The binder covers a patch of NADH-quinone oxidoreductase from Mitsuokella made of a strand surface, a neighboring helix and a long loop in which nonpolar side chains mingle with charged ones. It is an 82-residue minibinder that lays its first strand against the target's strands and helix, and its first helix along the loop.

Target sequence: MKQRCLTEGELLRLKKKFPTISIEESTRPAIYASCEELVPLVAFLKTDADLSFTHLSCLTAVDLKDAIDVVYYLFSELLDACAVIKVRLDRDTPEVPSITGVFPGANFEEREVYDLMGVRFAGHPDLRRILMPENFEGHPLRKDFVYKKPVPPKAIRTGTRKEAEA

Starting binder: GEPPPPGVKLLGFKLEPDGTWKVMYEDEDGVQPKRIRLSEFKNPEVLAEFLVKLREIAEEAEENPEALEKIDEVAEELIENQ

In silico complex, binder last:
Amino acid sequence: MKQRCLTEGELLRLKKKFPTISIEESTRPAIYASCEELVPLVAFLKTDADLSFTHLSCLTAVDLKDAIDVVYYLFSELLDACAVIKVRLDRDTPEVPSITGVFPGANFEEREVYDLMGVRFAGHPDLRRILMPENFEGHPLRKDFVYKKPVPPKAIRTGTRKEAEA
Amino acid sequence: GEPPPPGVKLLGFKLEPDGTWKVMYEDEDGVQPKRIRLSEFKNPEVLAEFLVKLREIAEEAEENPEALEKIDEVAEELIENQ
Repeated sequence: MKQRCLTEGELLRLKKKFPTISIEESTRPAIYASCEELVPLVAFLKTDADLSFTHLSCLTAVDLKDAIDVVYYLFSELLDACAVIKVRLDRDTPEVPSITGVFPGANFEEREVYDLMGVRFAGHPDLRRILMPENFEGHPLRKDFVYKKPVPPKAIRTGTRKEAEA
Repeated sequence: GEPPPPGVKLLGFKLEPDGTWKVMYEDEDGVQPKRIRLSEFKNPEVLAEFLVKLREIAEEAEENPEALEKIDEVAEELIENQ
């Protein structure tokens, strides 16, 4: 079953309350929010009596090579509608406020994004890996991640050089 | 340009409390889950390889929805060969 998107009127209402958001036009319109606006925006979407987006359907991240977007899918049973919120982050130091204060169910999903994409969630109560081992190097869903097999230890590197110099 | 075929869009993934991993995608029938049991990946390097391949499959699937059929094949092959 396809859930409807926010209407133009609903988007205009959000834009009026959060003037710095921008709308990405597409078959599934998305709202780009800043890090500073994210938590107030999702809290408003959740608690406003006419919107009532009380369900976090999905939280993920997309590697755009020059940026990372964190993407939030919210659902309102009242409206039978899905809202898509995106926050565009710096690729080298991707950090965004945690929404666990608004949606406690985001806890594990934020850990998944941290684990696999390297996004840090400021204010998360227990931010650590959930799929990869804690000592695993790198974030496998990033596009710059290079899978490499462990190289067997070679004979001591200094020993090799000593023989060449003799 | 030709219009793309009815697309498959990878929406994200979700780890359930029972350890089942769901890859969520949208096709012409709506949002669909694809279930993967991550517990069968006993080697973290093999799991990382699967995740790299899943990323590549997701990119391909936006233009070629048949690519999603590879997910199960890739997972089973990696699990059997670990």

Every structure and change in binding here comes from computation, not measurement. Each step mutates the working design, meaning the best one so far, and is compared with it.

## Step 1: D72E

For D72E, the predicted outcome is essentially no change in affinity. Position 72 sits in the binder's second helix, where neither aspartate nor the longer glutamate keeps in touch with the target. Some contacts rearrange elsewhere, with no apparent net benefit. The starting binder remains the working design.

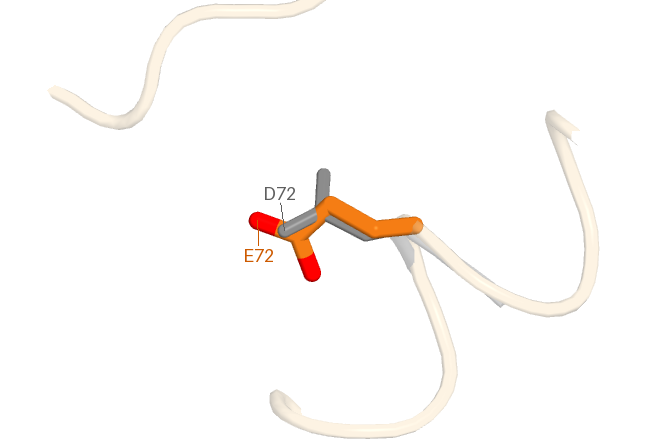
D72E, with the old binder laid onto the new pose, the old side chain gray and the new one orange; target residues, blue in these close-ups, are too distant to appear. Only one of the repeated predictions is pictured each time, with dashes for its possible hydrogen bonds; some don't hold up in repeat predictions, and the text doesn't count them.

## Step 2: L47A, A48G and L51V

Together, L47A, A48G and L51V sharply decrease the binder's predicted affinity. All three lie in its first helix, facing the target's loop: L47 rests on target M132, A48 on target F136, P140 and F145, and L51 on target P140. The variant has no reliable bound pose, so its contacts are unknown. Smaller side chains probably leave gaps, and glycine tends to loosen helices, but no single mutation can be blamed. None is kept.

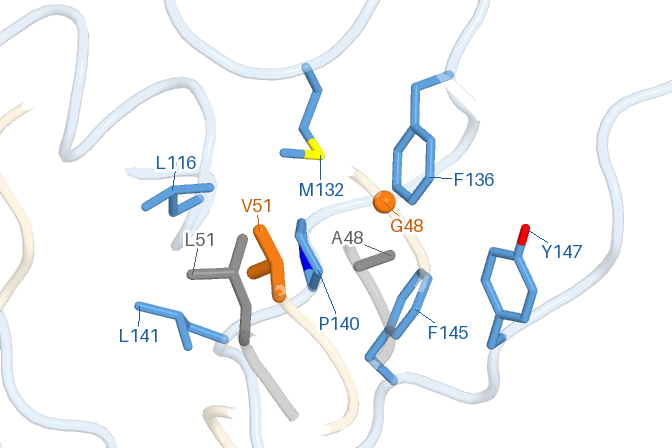
L51V and A48G, with target residues including M132, F136, P140 and F145.

## Step 3: L11S, L38W and R55F

With L11S, L38W and R55F in place, predicted binding falls steeply. In the working design, strand residue L11 lies against target Y73, and loop residue L38 against target L131. From the binder's first helix, R55 leans on target L141 and K143 and hydrogen-bonds to the backbone of target R142.

The variant cannot be placed with confidence. Serine gives up nonpolar surface, tryptophan needs more room, and phenylalanine cannot supply arginine's side-chain hydrogen bond. Any of these could matter, and all three mutations are dropped.

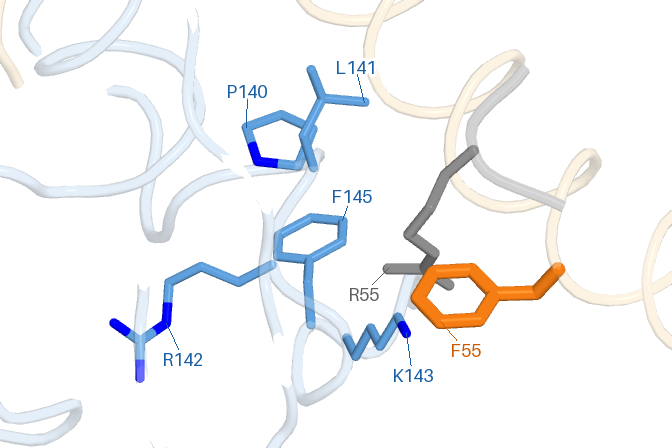
R55F, with the variant laid onto the earlier pose beside target P140, L141, R142, K143 and F145.

## Step 4: D27P, L51E and E59F

With D27P, L51E and E59F, the modelled association seems to deteriorate badly. Beforehand, binder loop residue D27 only grazes target K2, while in the binder's first helix L51 meets target P140 and E59 forms a salt bridge with target K143. Afterward, no convincing pose emerges. A charge in a nonpolar patch, the loss of a charge pair and a loop constrained by proline are all plausible causes. The working design stays as it is.

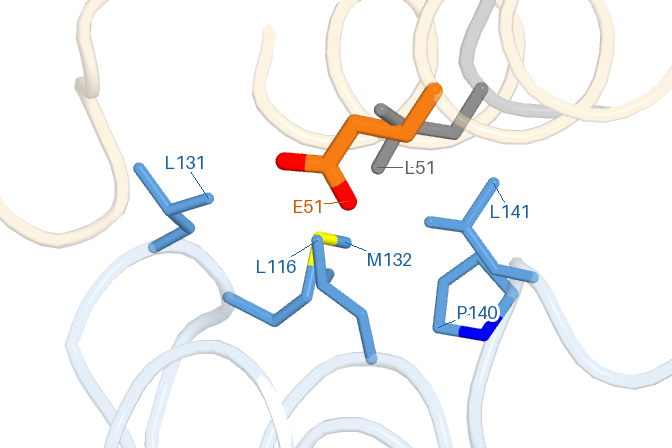
L51E, with the variant laid onto the earlier pose near target L116, L131, M132, P140 and L141.

## Step 5: E49Y

Against the target, E49Y makes for a binder of about the same predicted strength. E49, in the binder's first helix, only brushes target Y147, whereas tyrosine settles against target Y147, K149 and P150. Binder L15 meanwhile loses its packing against target E112. The broad ring covers more of the loop, but added contact need not mean added affinity. The mutation is not kept.

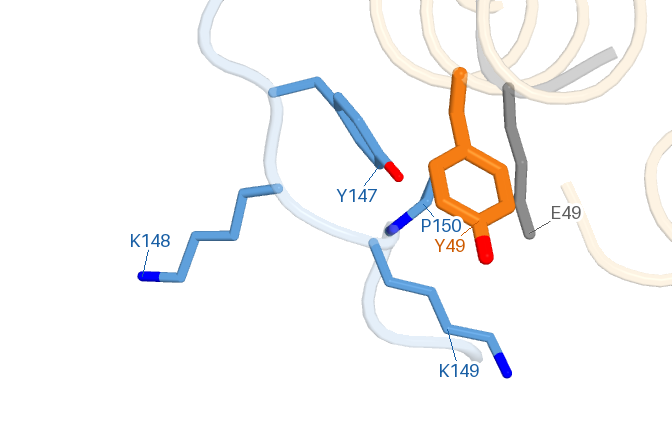
E49Y beside target Y147, K148, K149 and P150.

## Step 6: F13Y, L38F and V52F

F13Y, L38F and V52F are expected to weaken the complex greatly. On the binder's first strand, F13 touches target E112, L116 and L141, and tyrosine retains only L141. The new phenylalanine at binder loop position 38 still meets target L131. The one at helix position 52 extends beyond target F145 to V146 and Y147, while nearby binder A48 loses target P140 and F145.

The hydroxyl may be unwelcome among leucines, or the larger rings may displace their neighbors. This step cannot separate those effects, and the set is discarded.

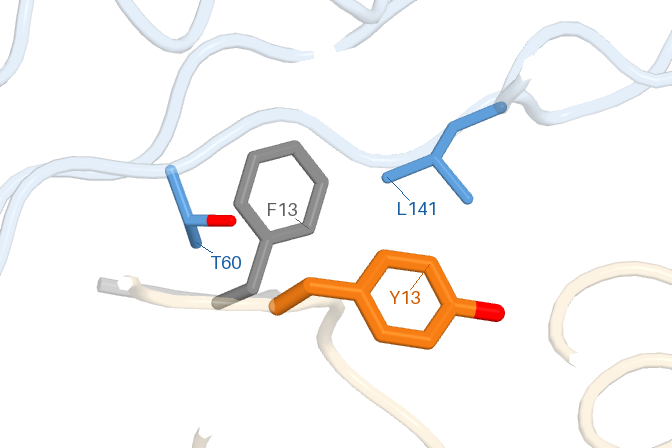
F13Y near target T60 and L141, with the old binder laid onto the new pose.

## Step 7: K34R

For K34R, the prediction is a gain of affinity. Neither lysine nor arginine at this position in the binder's third strand makes a lasting target contact. Elsewhere, binder L11 and F13 gain backbone hydrogen bonds to target T60 and E112 respectively, binder E26 gains a hydrogen bond to target Y73, and binder L15 lets go of target E112. The effect looks indirect, and the contacts do not show how arginine causes it. K34R joins the working design.

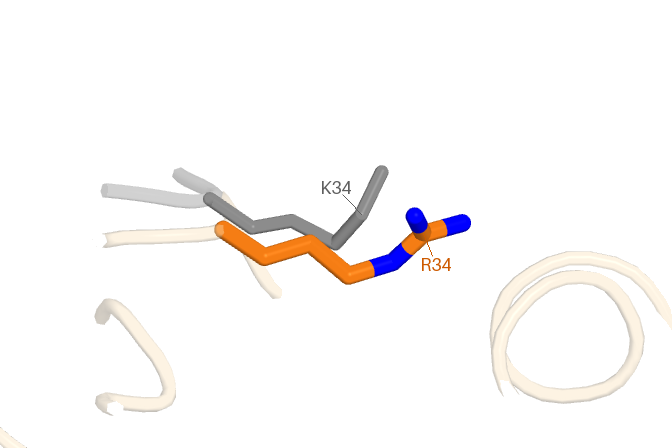
K34R, with no target residue near enough to be drawn.

## Step 8: L47I

Within the binder, the L47I change decreases predicted affinity. Both side chains reach from the first helix to target L131 and M132, and binder L51 even adds a contact with target L141, so the contacts do not explain the loss. Isoleucine branches closer to the backbone, which may suit the helix or the local fit less well. Leucine stays.

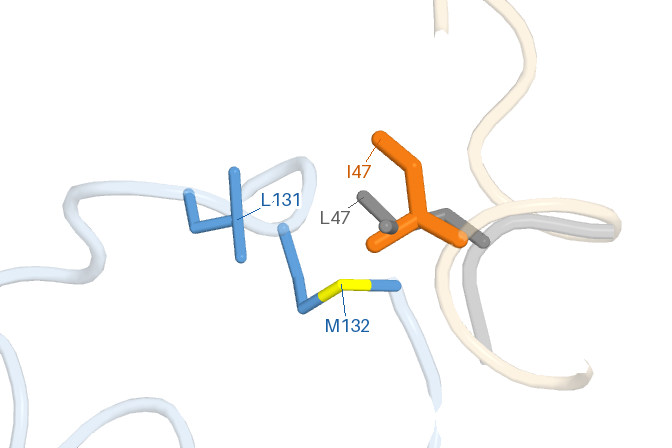
L47I beside target L131 and M132.

## Step 9: F13K

With F13K in place, computed binding falls a long way. Binder F13 nestles against target E112, L116 and L141 and has a backbone hydrogen bond to E112, but lysine merely skims target L59, T60 and E112. The pose shifts, and the salt bridge from binder E26 to target R28 disappears. A positive charge might look attractive near a glutamate, yet this site appears to prefer a broad nonpolar group. F13 is retained.

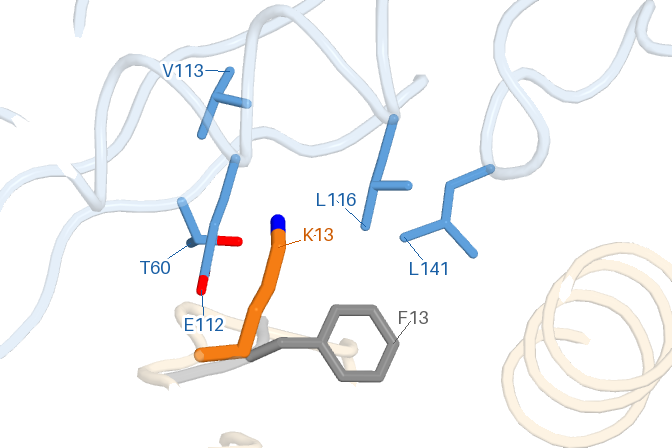
F13K among target T60, E112, V113, L116 and L141.

## Step 10: L11Y

With L11Y, the predicted association with the target seems to worsen. L11, on the binder's first strand, fits against target C58, T60 and Y73 and makes a backbone hydrogen bond to T60. Tyrosine keeps only the Y73 contact, and the backbone hydrogen bond to target E112 passes from binder F13 to L15. The larger, rigid ring may keep the strand from lying close. The working design keeps leucine.

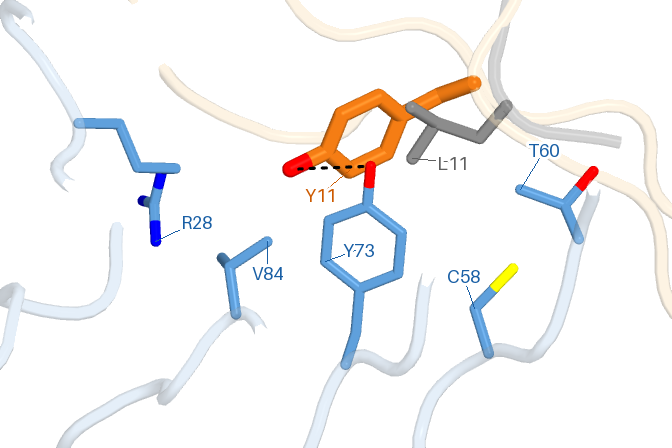
L11Y with target R28, C58, T60, Y73 and V84.

## Step 11: L11F, E26M and E49G

L11F, E26M and E49G make for a worse binder in the prediction. Phenylalanine at binder position 11 preserves the backbone hydrogen bond to target T60 but trades leucine's packing partners for target L141. In the binder's second strand, E26M gives up a salt bridge to target R28 and a hydrogen bond to target Y73, which methionine scarcely reaches. In the first helix, E49G removes a salt bridge to target K149 and most contact with target Y147.

Losing charge pairs plausibly hurts, though no mutation is isolated here. None is carried forward.

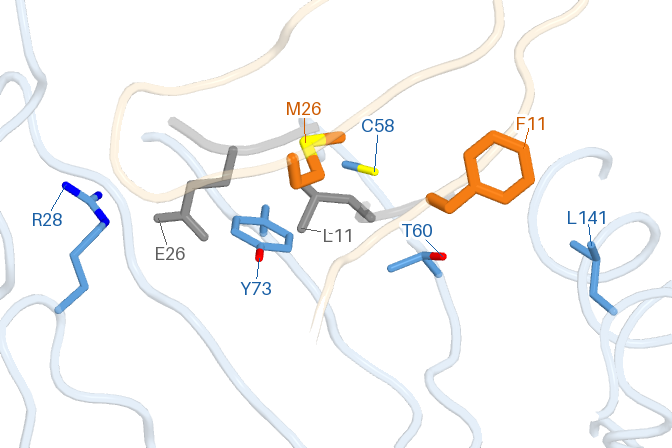
L11F and E26M with target R28, C58, T60, Y73 and L141.

## Step 12: W21F

W21F is expected to strengthen the complex. Tryptophan, on the binder's second strand, presses on target E112 and L131, while phenylalanine has no persistent target contact. The pose shifts: binder F13 and L15 now make the backbone hydrogen bonds to target T60 and E112, taking over from L11 and F13, and binder K14 reaches target C58. The smaller ring may leave room for the first strand to seat differently. W21F enters the working design alongside K34R.

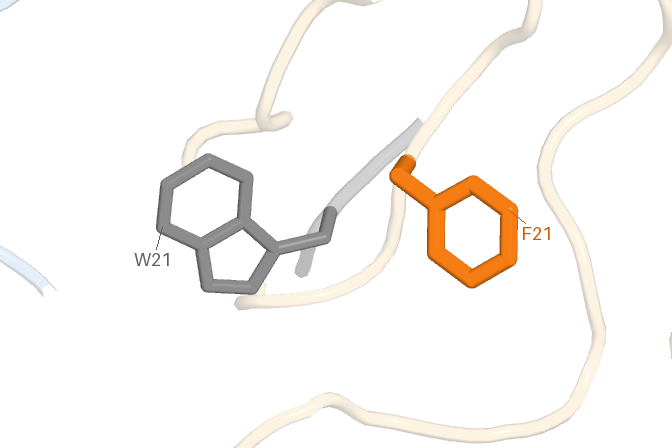
W21F, with the old binder laid onto the new pose and no target residue close enough to show.

## Step 13: L15K

For L15K, the computed result is a loss of affinity. L15, on the binder's first strand, lies against target E112 and makes a backbone hydrogen bond to it. Lysine forms no salt bridge there and only grazes target I130. The backbone hydrogen bond to target T60 slips back from binder F13 to L11, and binder K14 leaves target C58. Leucine apparently helps hold the strand in its new seat, and it stays.

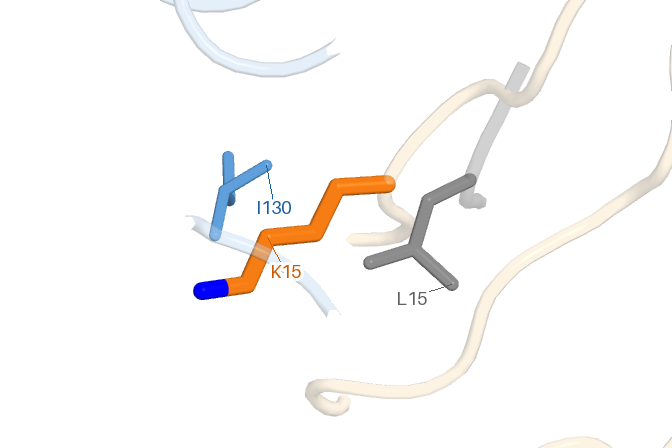
L15K near target I130, with the old binder laid onto the new pose.

## Step 14: E28K, P33V and A58V

Together, E28K, P33V and A58V increase the binder's predicted affinity. They sit in a loop, the third strand and the first helix respectively, and none holds a target contact before or after. Elsewhere, binder M24 gains target T60, and binder E45 gains packing against target P150 and a backbone hydrogen bond to target Y147. Binder P44 and A48 lose some contact with the target's loop.

An adjustment of the binder's own shape may be responsible, but the credit cannot be divided. All three join the working design.

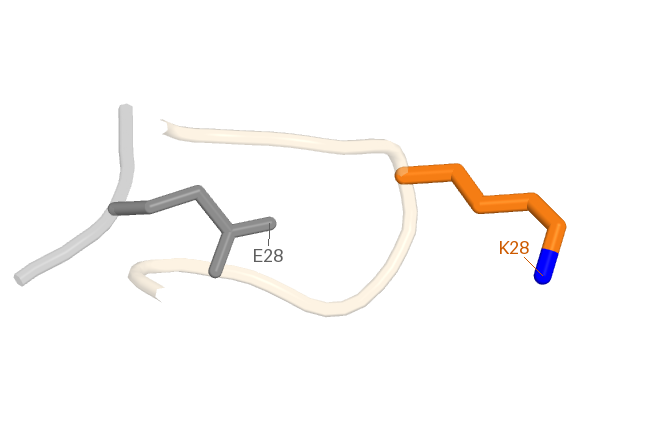
E28K, with the old binder laid onto the new pose and no target residue within drawing range.

## Step 15: F13L

With F13L in place, predicted binding drops sharply. Leucine still touches target L141, but this strand position loses its backbone hydrogen bond to target T60, and the pose moves. Binder M24 leaves target T60 and binder E45 loses its hydrogen bond to target Y147, although binder P44 and A48 regain loop contacts. Being nonpolar is apparently not enough here, and the ring's size and flat shape may help position the strand. The mutation is rejected.

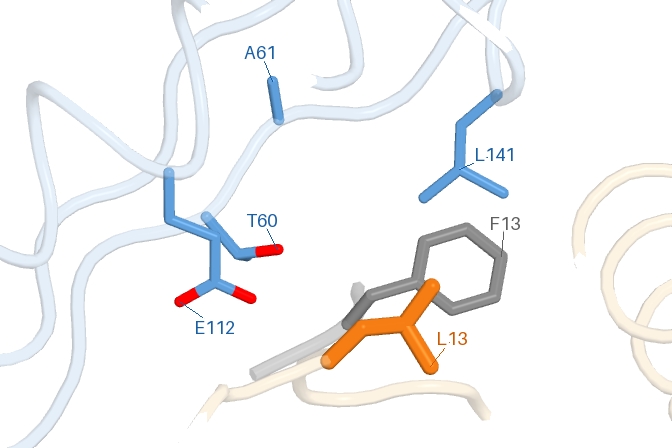
F13L with target T60, A61, E112 and L141.

## What this target wants

The best design is the one from step 14, carrying W21F, E28K, P33V, K34R and A58V. It is predicted to bind far better than the start, and its interface is modelled with confidence.

Final binder: GEPPPPGVKLLGFKLEPDGTFKVMYEDKDGVQVRRIRLSEFKNPEVLAEFLVKLREIVEEAEENPEALEKIDEVAEELIENQ

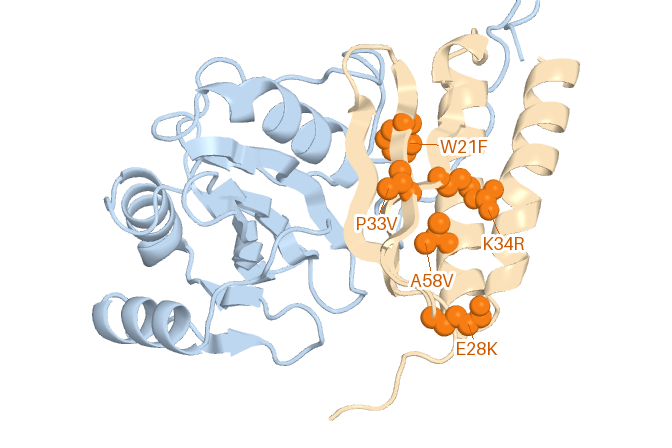
The whole final complex, with the target pale blue, the binder pale orange and the side chains that differ from the start shown as orange spheres.

The predictions favor a first strand that lies close to the target, with binder F13 and L15 making backbone hydrogen bonds to target T60 and E112. Phenylalanine at 13 is the clearest preference, since lysine and leucine each fare far worse. Leucine is favored over lysine at 15 and, in the earlier pose, over tyrosine at 11. On the second strand, phenylalanine is preferred to tryptophan at 21, where it ends up against target L116, and binder E26 supplies an acidic partner for target R28.

Along the target's loop, the favored binder offers nonpolar side chains at L38, P44, L47, A48, L51 and V52, while its R55 hydrogen-bonds to the loop's backbone. Of these, only position 47 is tested alone, with leucine ahead of isoleucine. The combined mutations suggest avoiding a hollowed-out or newly charged helix face, extra bulk at 38 and 52, and the removal of salt bridges. The predictions favor preserving that core and exploring around it, since every retained mutation except W21F lies at a position without steady target contact.